Client: Which surface of the target, a bacterial NYN domain-containing protein, does this nanobody cover? These are the two sequences, each numbered straight along its chain.
Target: MRSSTGGAGVARLPLAHELKIRQERVAVLVDLSNLLSMANEKMKFLSVVGLVNMLVAQGGNARQRVAGLVADGVSPYDRKRELLFESIRRNGLDVVIRPGKIRDGRADCNADLLLAMEAWKIADNILPDTVIIVSGDKDLEPTVKMLQARGIRVEVASSRSFLSRKLAESADVVHILDGYIEQRPLNRRFLGEAWACHPGHHPASSPSRGNS
Starting nanobody: QVQLQESGGGTVQPGGSLKLSCSAAPEISSRLRTYGWFRQAPGQEREFVAGILLKGLTTYYADSVKGRFTISRDNAMNAVYLQMNSVKAEDTAVYYCAAVSFQLPDFPEEDFDYWGQGTQVTVSS

Co-folded model of the target and the binder:
């Protein structure tokens, strides 16, 4: 049982409204390459920190981010990705990288095992009320089920085209990101180029084709 | 075939009550997680009326109907209802039931996969 009876140094019974203001404790887990692929599909610039803040602010209850983690399945090979990681870290989110490589000209972006391991650590050590998973990948459905078995509410955030049916059906809440992404500025650095993660991550998990 | 079917529409006097029903075809009903009621008056865009998330039975209402309309779920009948009380002339519209297979708390019309054909509600003296 969590207790957040924060109070002054003088012992008194909390007022009823003080008990109502206990914040929902939220952890956010981001599959970075999956998220960036959603933005790239629409040619938009997406602030990872901005998205995390928006998702934590949603809902009618006061929410507190008690953990935030961004996972990436590819080691950075250029200065821009390294600068992104540093920006994310400066804003209080952890960055965890799975060592990876470029194969046949394509990045290996699968971070599913890494996200599952980090979800277990969060469930054991932080004990959040809610975990928000930012990914549409069907291979995260077992991670959702594991968290729910621990009594944790699980929310999933994805664009509609990247959201697998199995993942969506398993979640306690689904946030469709299409409207949010459409309001983001055009990302001119992708004009004339296509950048994609490993095929196992990229659109193959899109619900628009079914979820197999 | 029809996957969602509305019923219960008709003519009602101002201040009266009417109960709309929405049933899902058996082949989809077990997968549905969110239902919404939308309405469209002549010459106007379709607007959200009320919604329910089946996990937790959480309900949501447009400001224009809050306190007058109630959405509810009957698991035994696999039906969702819209109880309309204290109806007003501006409630005259075609009412549509919509559903989707996940918990969708914002009820954006474009994210619903299943739609009924609509049922007319007319509030007249």
């Amino acid at each position: 049982m969590r207790s957040s009876t924060g109070g002054a140094g003088v012992a008194r019974l909390p007022l009823a409204h003080e008990l109502k203001i206990r914040q929902e404790r939220v952890a956010v887990l981001v599959d970075l390459s999956n998220l960036l692929s959603m933005a790239n599909e629409k040619m938009k610039f997406l602030s990872v920190v901005g998205l995390v803040n928006m998702l934590v602010a949603q809902g009618g209850n006061a929410r507190q981010r008690v953990a935030g983690l961004v996972a990436d399945g590819v080691s950075p090979y250029d200065r821009k990705r390294e600068l992104l990681f540093e920006s994310i870290r400066r804003n209080g989110l952890d960055v965890v990288i799975r060592p990876g490589k470029i194969r046949d000209g394509r990045a290996d972006c699968n971070a599913d095992l890494l996200l599952a391991m980090e979800a277990w650590k969060i469930a054991d050590n932080i004990l959040p009320d809610t975990v928000i998973i930012v990914s549409g990948d069907k291979d995260l459905e077992p991670t959702v089920k594991m968290l729910q078995a621990r009594g944790i509410r699980v929310e999933v955030a994805s664009s509609r085209s990247f959201l697998s049916r199995k993942l969506a059906e398993s979640a306690d809440v689904v946030h469709i990101l299409d409207g949010y992404i459409e309001q983001r500025p055009l990302n001119r650095r992708f004009l004339g180029e296509a950048w994609a993660c490993h095929p196992g991550h990229h659109p193959a998990s899109s619900p628009s084709r079914g979820n197999s | 075939q029809v996957q969602l079917q509305e019923s219960g529409g008709g003519t009602v006097q101002p201040g009266g009550s009417l109960k709309l029903s929405c049933s899902a075809a058996p082949e989809i009903s077990s997968r549905l997680r969110t239902y919404g009621w939308f309405r469209q008056a002549p010459g106007q865009e379709r607007e959200f009326v009320a919604g329910i998330l089946l996990k937790g039975l959480t309900t949501y209402y447009a400001d224009s109907v809050k306190g007058r309309f109630t959405i509810s779920r009957d698991n035994a009948m696999n039906a969702v209802y819209l109880q309309m009380n204290s109806v007003k002339a501006e409630d005259t519209a075609v009412y549509y039931c919509a559903a989707v297979s996940f918990q969708l708390p914002d009820f954006p019309e474009e994210d619903f996969d299943y739609w009924g054909q609509g049922t007319q509600v007319t509030v007249s003296s």

Consultant: It covers a patch where a strand, V173 to I176, lies beside helix residues such as R160, A168 and E169, with the loop residues A171 and D172 close by. The patch mixes greasy side chains with charged ones. Every structure and every verdict we discuss is a computer prediction; nothing here has been measured at the bench.

Most of the contact comes from the binder's CDR3. F102 packs against the target's R160, A168, V174 and I176. Q103 pairs backbone to backbone with V174 and also bonds to the backbone of D172. P105 rests on V173, while D111 and D113 form salt bridges with R160. From CDR2, K55 forms a salt bridge with D172. One blemish is R31 in CDR1, which sits near the target's R165, a like charge.

Client: Take D111Y first. D111, in CDR3, has a salt bridge and a backbone hydrogen bond to the target's R160, and it packs on I176. Comment on whether the mutation favours or disfavours binding to the target.

Consultant: It is predicted to disfavour binding, so D111 stays. The model finds no reliable placement for Y111. A likely reason is charge: tyrosine is neutral and cannot replace the salt bridge to R160.

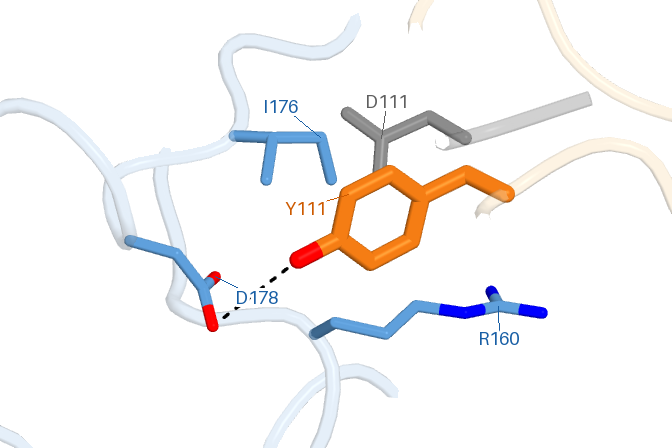
D111Y, with the old side chain in gray, the new one in orange and the target's R160, I176 and D178 in blue. The close-ups each come from a single predicted structure, whose polar contacts are dashed; the text goes by what most predictions agree on, which may be fewer bonds.

Client: Next is S101P/L104G, both in CDR3. S101 lightly contacts the target's E169, and L104 lightly contacts V174 and I176. Is this pair bad news for the binding of the binder?

Consultant: Yes, bad news according to the prediction, and neither mutation is kept. Neither new residue has a dependable modelled position. Glycine has no side chain to offer V174 and I176, which may contribute, but the pair was only tried together, so the blame can't be divided.

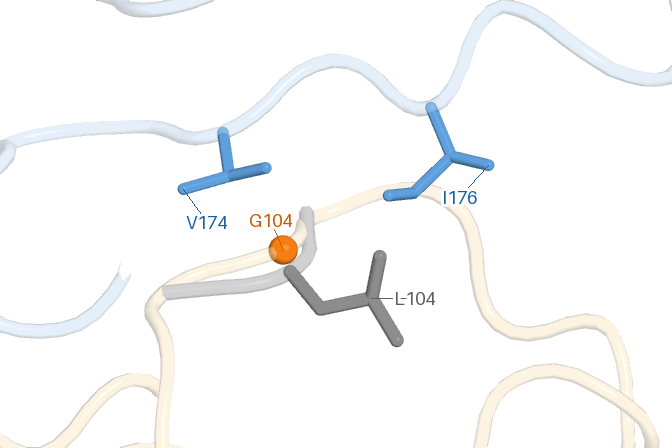
L104G, laid onto the earlier design's pose, beside the target's V174 and I176.

Client: What about S101L/D111P? S101 is the residue near E169, and D111 is the one bridged to R160. Is this variant an improvement over the running best for binding the target?

Consultant: No, the prediction makes it a step backward, and the starting design remains the running best. Again, neither replacement is placed with confidence. Proline carries no charge to pair with R160, a plausible part of the loss, though S101L may matter too.

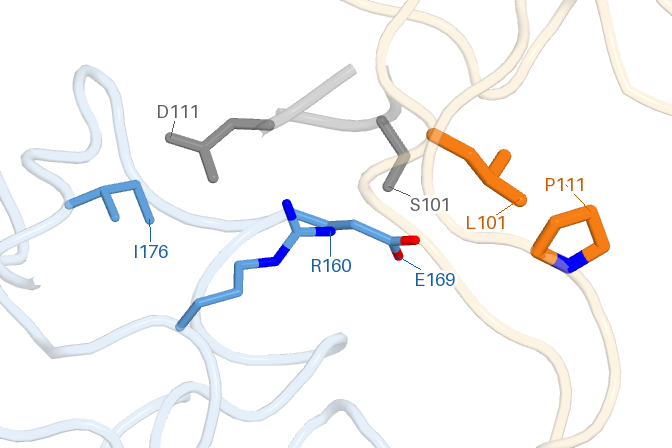
S101L and D111P, laid onto the earlier design's pose, near the target's R160, E169 and I176.

Client: Now R33K/L104V. R33, in CDR1, lies lightly against the target's E169, and L104 does the same with V174 and I176. Would you expect the pair to help this binder engage the target?

Consultant: Yes, it is predicted to help, and both mutations carry forward. K33 and V104 keep the same light contacts as before. Elsewhere, S101 gains a hydrogen bond to E169, and F102 now packs on R165 but no longer on R160 or I176. D111 packs on R160 while losing its backbone bond there. Both swaps preserve the type of side chain, but the contacts don't really explain the gain.

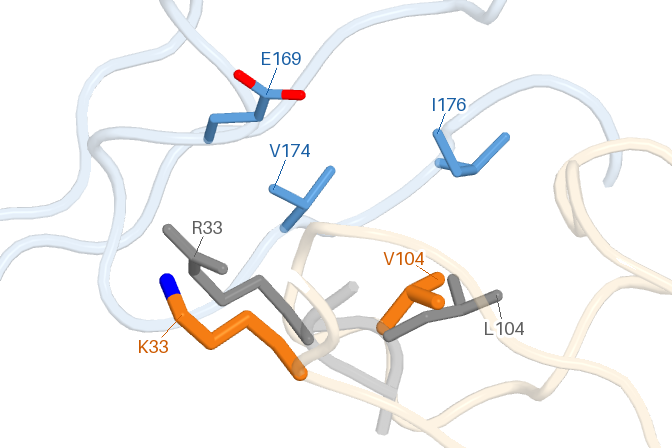
R33K and L104V near the target's E169, V174 and I176.

Client: On that new running best, consider P108R. P108, in CDR3, makes light contact with the target's R160 and I176. Comment on whether the mutation favours or disfavours binding.

Consultant: It favours binding in the prediction, and R108 is kept. The new side chain turns up lightly against D178 and G179 instead, while D111 stops packing on R160. This was a single change, so the gain belongs to it. Arginine's positive charge probably suits the acidic D178.

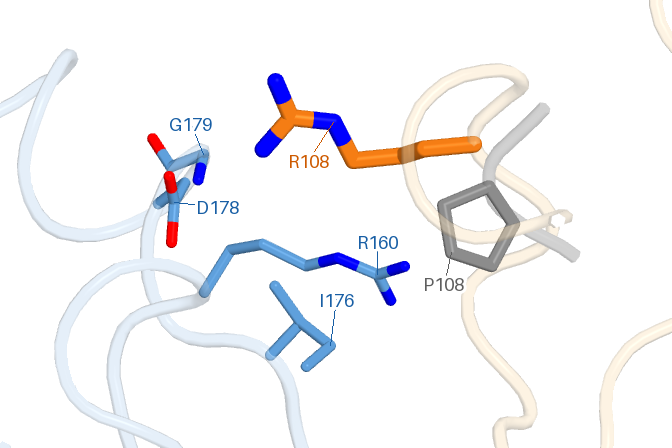
P108R near the target's R160, I176, D178 and G179.

Client: D111Y returns, this time as D111Y/F112L. D111 still has its salt bridge and backbone bond to R160 and its packing on I176, while F112 has no steady contact with the target. Is this bad news for the binding of the binder?

Consultant: No, it's good news in the model, and both mutations join the running best. Y111 packs on I176 but gives up both bonds to R160, and V104 now packs on I176 as well. The extra greasy contact may compensate for the lost charge pair. D111Y alone was predicted to be worse on the starting design, but other positions have changed since, so F112L can't be given the credit by itself.

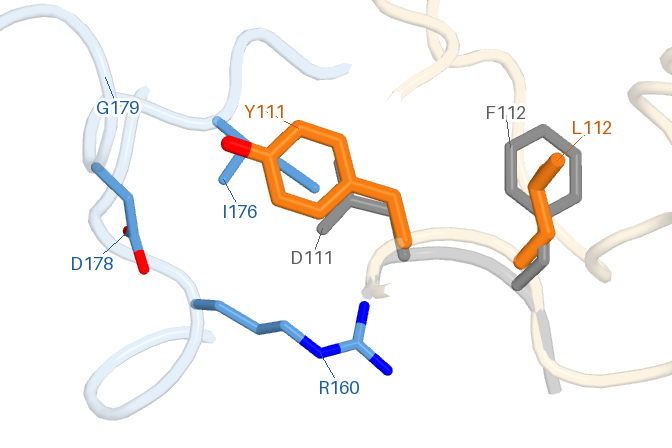
D111Y and F112L near the target's R160, I176, D178 and G179.

Client: Let's turn to F102L. At this stage F102 packs on the target's A168 and V174. Is the variant an improvement over the running best?

Consultant: No, it's a large step backward in the prediction, and F102 stays. L102 still reaches A168 but loses V174, and S101 loses its contacts with E169. New contacts from R108 and Y111 to G179 don't rescue it. Leucine is smaller than phenylalanine and not aromatic, so it probably fills this site less well.

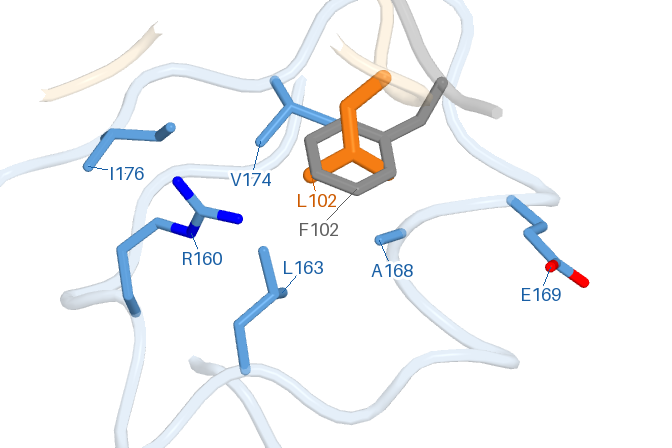
F102L among the target's R160, L163, A168, E169, V174 and I176.

Client: Then try a larger aromatic at the same place, F102W, with the same A168 and V174 contacts at stake. Would you expect it to help this binder engage the target?

Consultant: No, it is predicted to hinder engagement badly, and F102 stays again. The model can't settle on a position for W102. Tryptophan is bulkier, and perhaps too big for the space phenylalanine occupies.

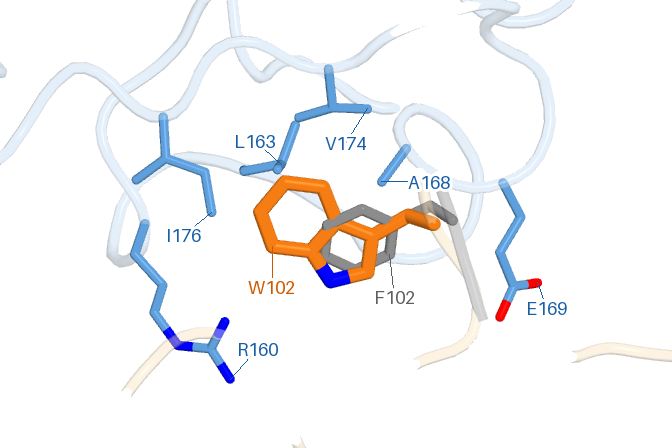
F102W, laid onto the earlier design's pose, among the target's R160, L163, A168, E169, V174 and I176.

Client: Now R108Y/E110Q. In the running best, R108 forms a salt bridge with the target's E182, and E110 makes a backbone hydrogen bond to R160. Comment on whether the pair favours or disfavours binding.

Consultant: It disfavours binding, by the prediction, and is not adopted. Q110 keeps the backbone bond, but Y108 has no steady contact. Tyrosine has no positive charge to pair with E182, which is the likelier source of the loss, although the two changes were not separated.

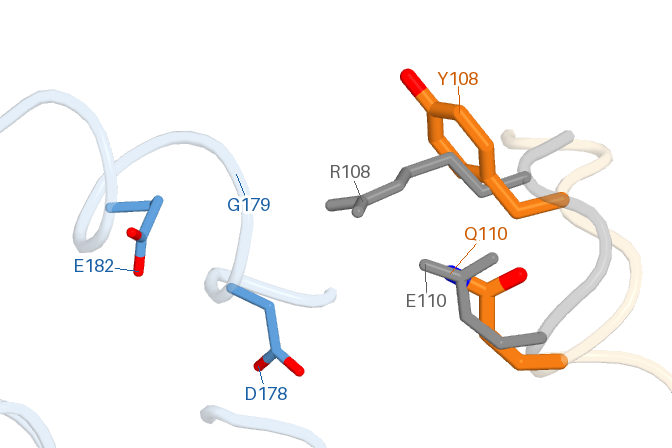
R108Y and E110Q near the target's D178, G179 and E182.

Client: And R108P/E110N, with that same salt bridge to E182 and backbone bond to R160 in play? Is it bad news for the binding of the binder?

Consultant: Yes, predicted bad news, and the running best is unchanged. P108 packs on I176, N110 has no steady contact, the whole pose shifts, and V104 loses I176. Proline, like tyrosine, can't supply the charge that E182 pairs with, but the shift makes it hard to assign a cause.

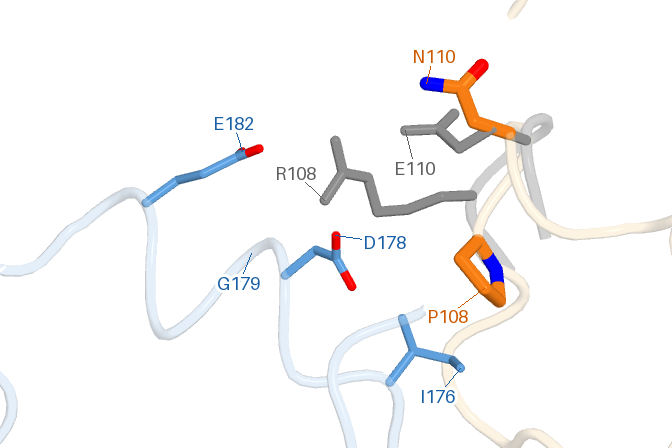
R108P and E110N near the target's I176, D178, G179 and E182.

Client: Next, S101A/R108G. S101 hydrogen-bonds to the target's R165 and E169 and packs on E169, while R108 bridges to E182. Is this variant an improvement over the running best?

Consultant: No, it's a step backward in the prediction, and S101 and R108 both stay. A101 still packs on E169, but G108 touches nothing steadily. F102 gains R160, while V104 loses I176 and E110 loses its backbone bond. Alanine lacks serine's hydroxyl and glycine lacks arginine's charge, so both polar links go; which loss matters more is unclear.

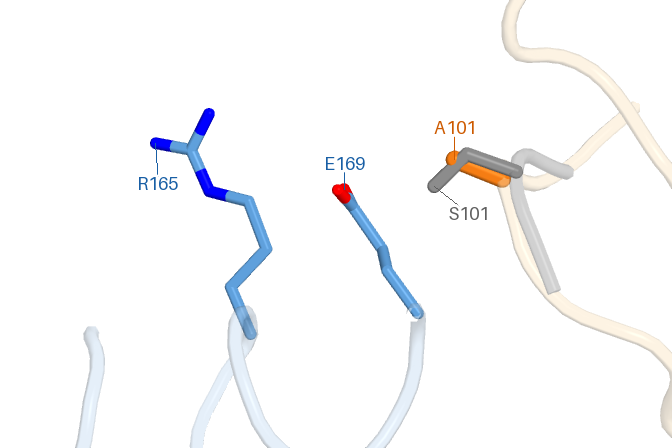
S101A near the target's R165 and E169.

Client: Consider V104L/P105G, which puts leucine back at 104. V104 packs on the target's I176 and P105 on V173. Would you expect the pair to help this binder engage the target?

Consultant: Yes, it should help, according to the model, and both are kept. L104 lies lightly against V174 and I176, and G105 pairs backbone to backbone with V174. F102 regains R160, and Y111 bonds to the backbone of G179 and, through its own backbone, to R160. The costs are S101's contacts with E169 and E110's backbone bond. Glycine's backbone is freer to hydrogen-bond than proline's, a likely contributor, though the pair was not split.

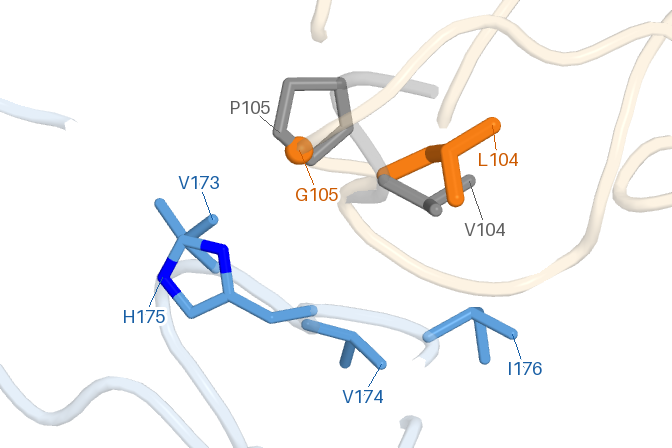
V104L and P105G along the target's V173, V174, H175 and I176.

Client: K55R/F102T spans two loops. K55, in CDR2, has its salt bridge with D172, and F102 packs on R160, A168, V174 and I176. Comment on whether the pair favours or disfavours binding.

Consultant: It strongly disfavours binding in the prediction, so K55 and F102 remain. R55 keeps the salt bridge and adds a bond to the backbone of A171, but T102 has no steady contact. The salt bridge from D113 to R160 also disappears. Threonine is small and not aromatic, so the lost packing at 102 is the likelier culprit, though the pair doesn't prove it.

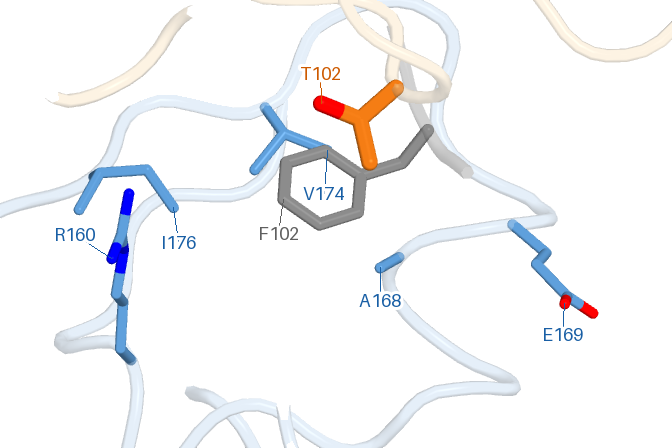
F102T near the target's R160, A168, E169, V174 and I176.

Client: What of L104K/D113N? L104 touches V174 and I176 lightly, and D113 forms a salt bridge with R160. Is it bad news for the binding of the binder?

Consultant: Yes, very bad news by the prediction, and neither is kept. Neither new residue gets a trustworthy position. Lysine brings a charge to a greasy spot and asparagine removes the one facing R160; either could hurt, and the pair doesn't say which.

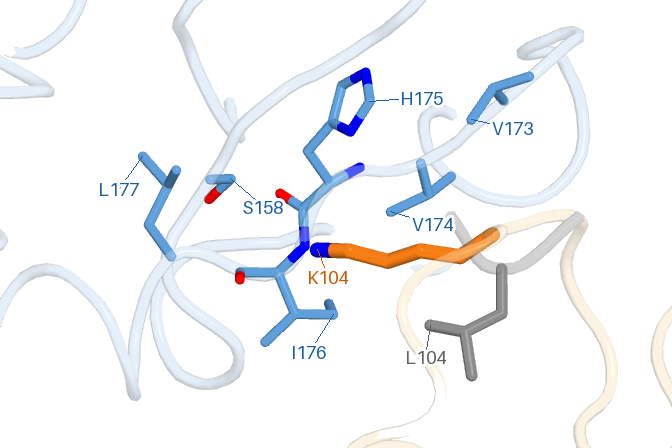
L104K, laid onto the earlier design's pose, near the target's S158, V173, V174, H175, I176 and L177.

Client: And D106N, where D106, in CDR3, has no steady contact with the target? Is the variant an improvement over the running best?

Consultant: Yes, a predicted improvement, and N106 is kept. It packs on H175 and its side chain bonds to the backbone of I176. S101 recovers its hydrogen bond to E169, and R108 its salt bridge with E182. Asparagine is polar but uncharged, which seems to suit this stretch of strand better than aspartate's negative charge.

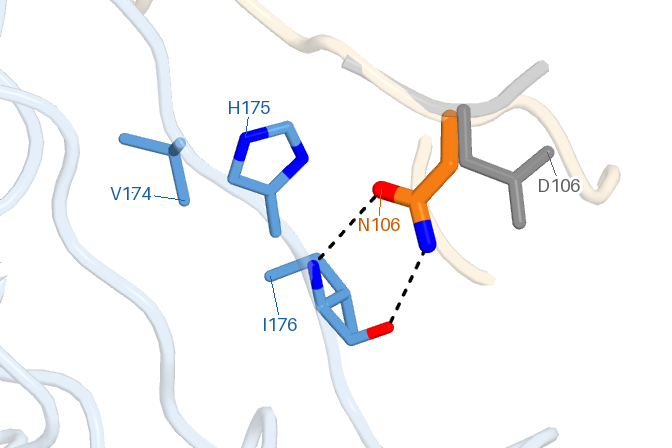
D106N near the target's V174, H175 and I176.

Client: So which design comes out on top?

Consultant: The last running best, predicted to be far better than the start. It carries R33K, P105G, D106N, P108R, D111Y and F112L, with L104 as it began.
Final nanobody: QVQLQESGGGTVQPGGSLKLSCSAAPEISSRLKTYGWFRQAPGQEREFVAGILLKGLTTYYADSVKGRFTISRDNAMNAVYLQMNSVKAEDTAVYYCAAVSFQLGNFREEYLDYWGQGTQVTVSS

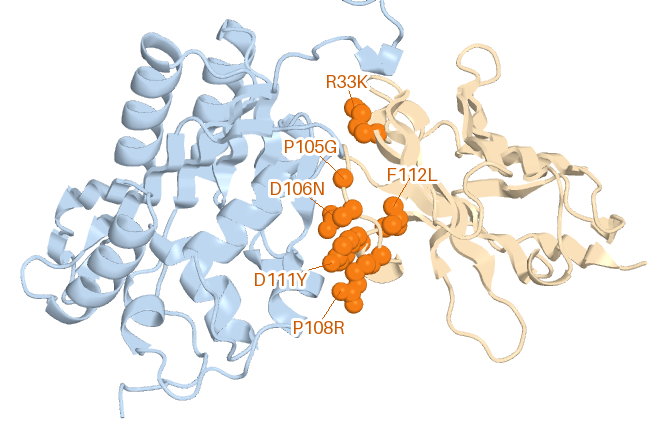
The whole final complex, with the target in pale blue, the binder in pale orange and the side chains that differ from the start as orange spheres.

Client: What, then, does this target want from a binder?

Consultant: The predictions favor a phenylalanine at 102 above all, packed on R160, A168, V174 and I176. Leucine and tryptophan each did far worse alone, and threonine did in a pair. At 104, keep a modest greasy residue: leucine and valine both appear in favored designs, while glycine and lysine appear only in disfavored pairs.

Along the strand, G105 and N106 are favored for their bonds to V174 and I176, with the evidence cleaner for N106, which was tested alone. At 108, use a positive charge for the acidic side around D178 and E182; tyrosine, proline and glycine there all came with losses, though always in pairs. Serine at 101 looks worth keeping for E169, with the same caution.

Y111 is favored alongside L112 in the later background, not by itself in the original one. Keep D113 for R160 and a positive residue at 55 for D172. Avoid trimming or overfilling position 102, and avoid giving up charges that already have a partner unless new contacts make up for them.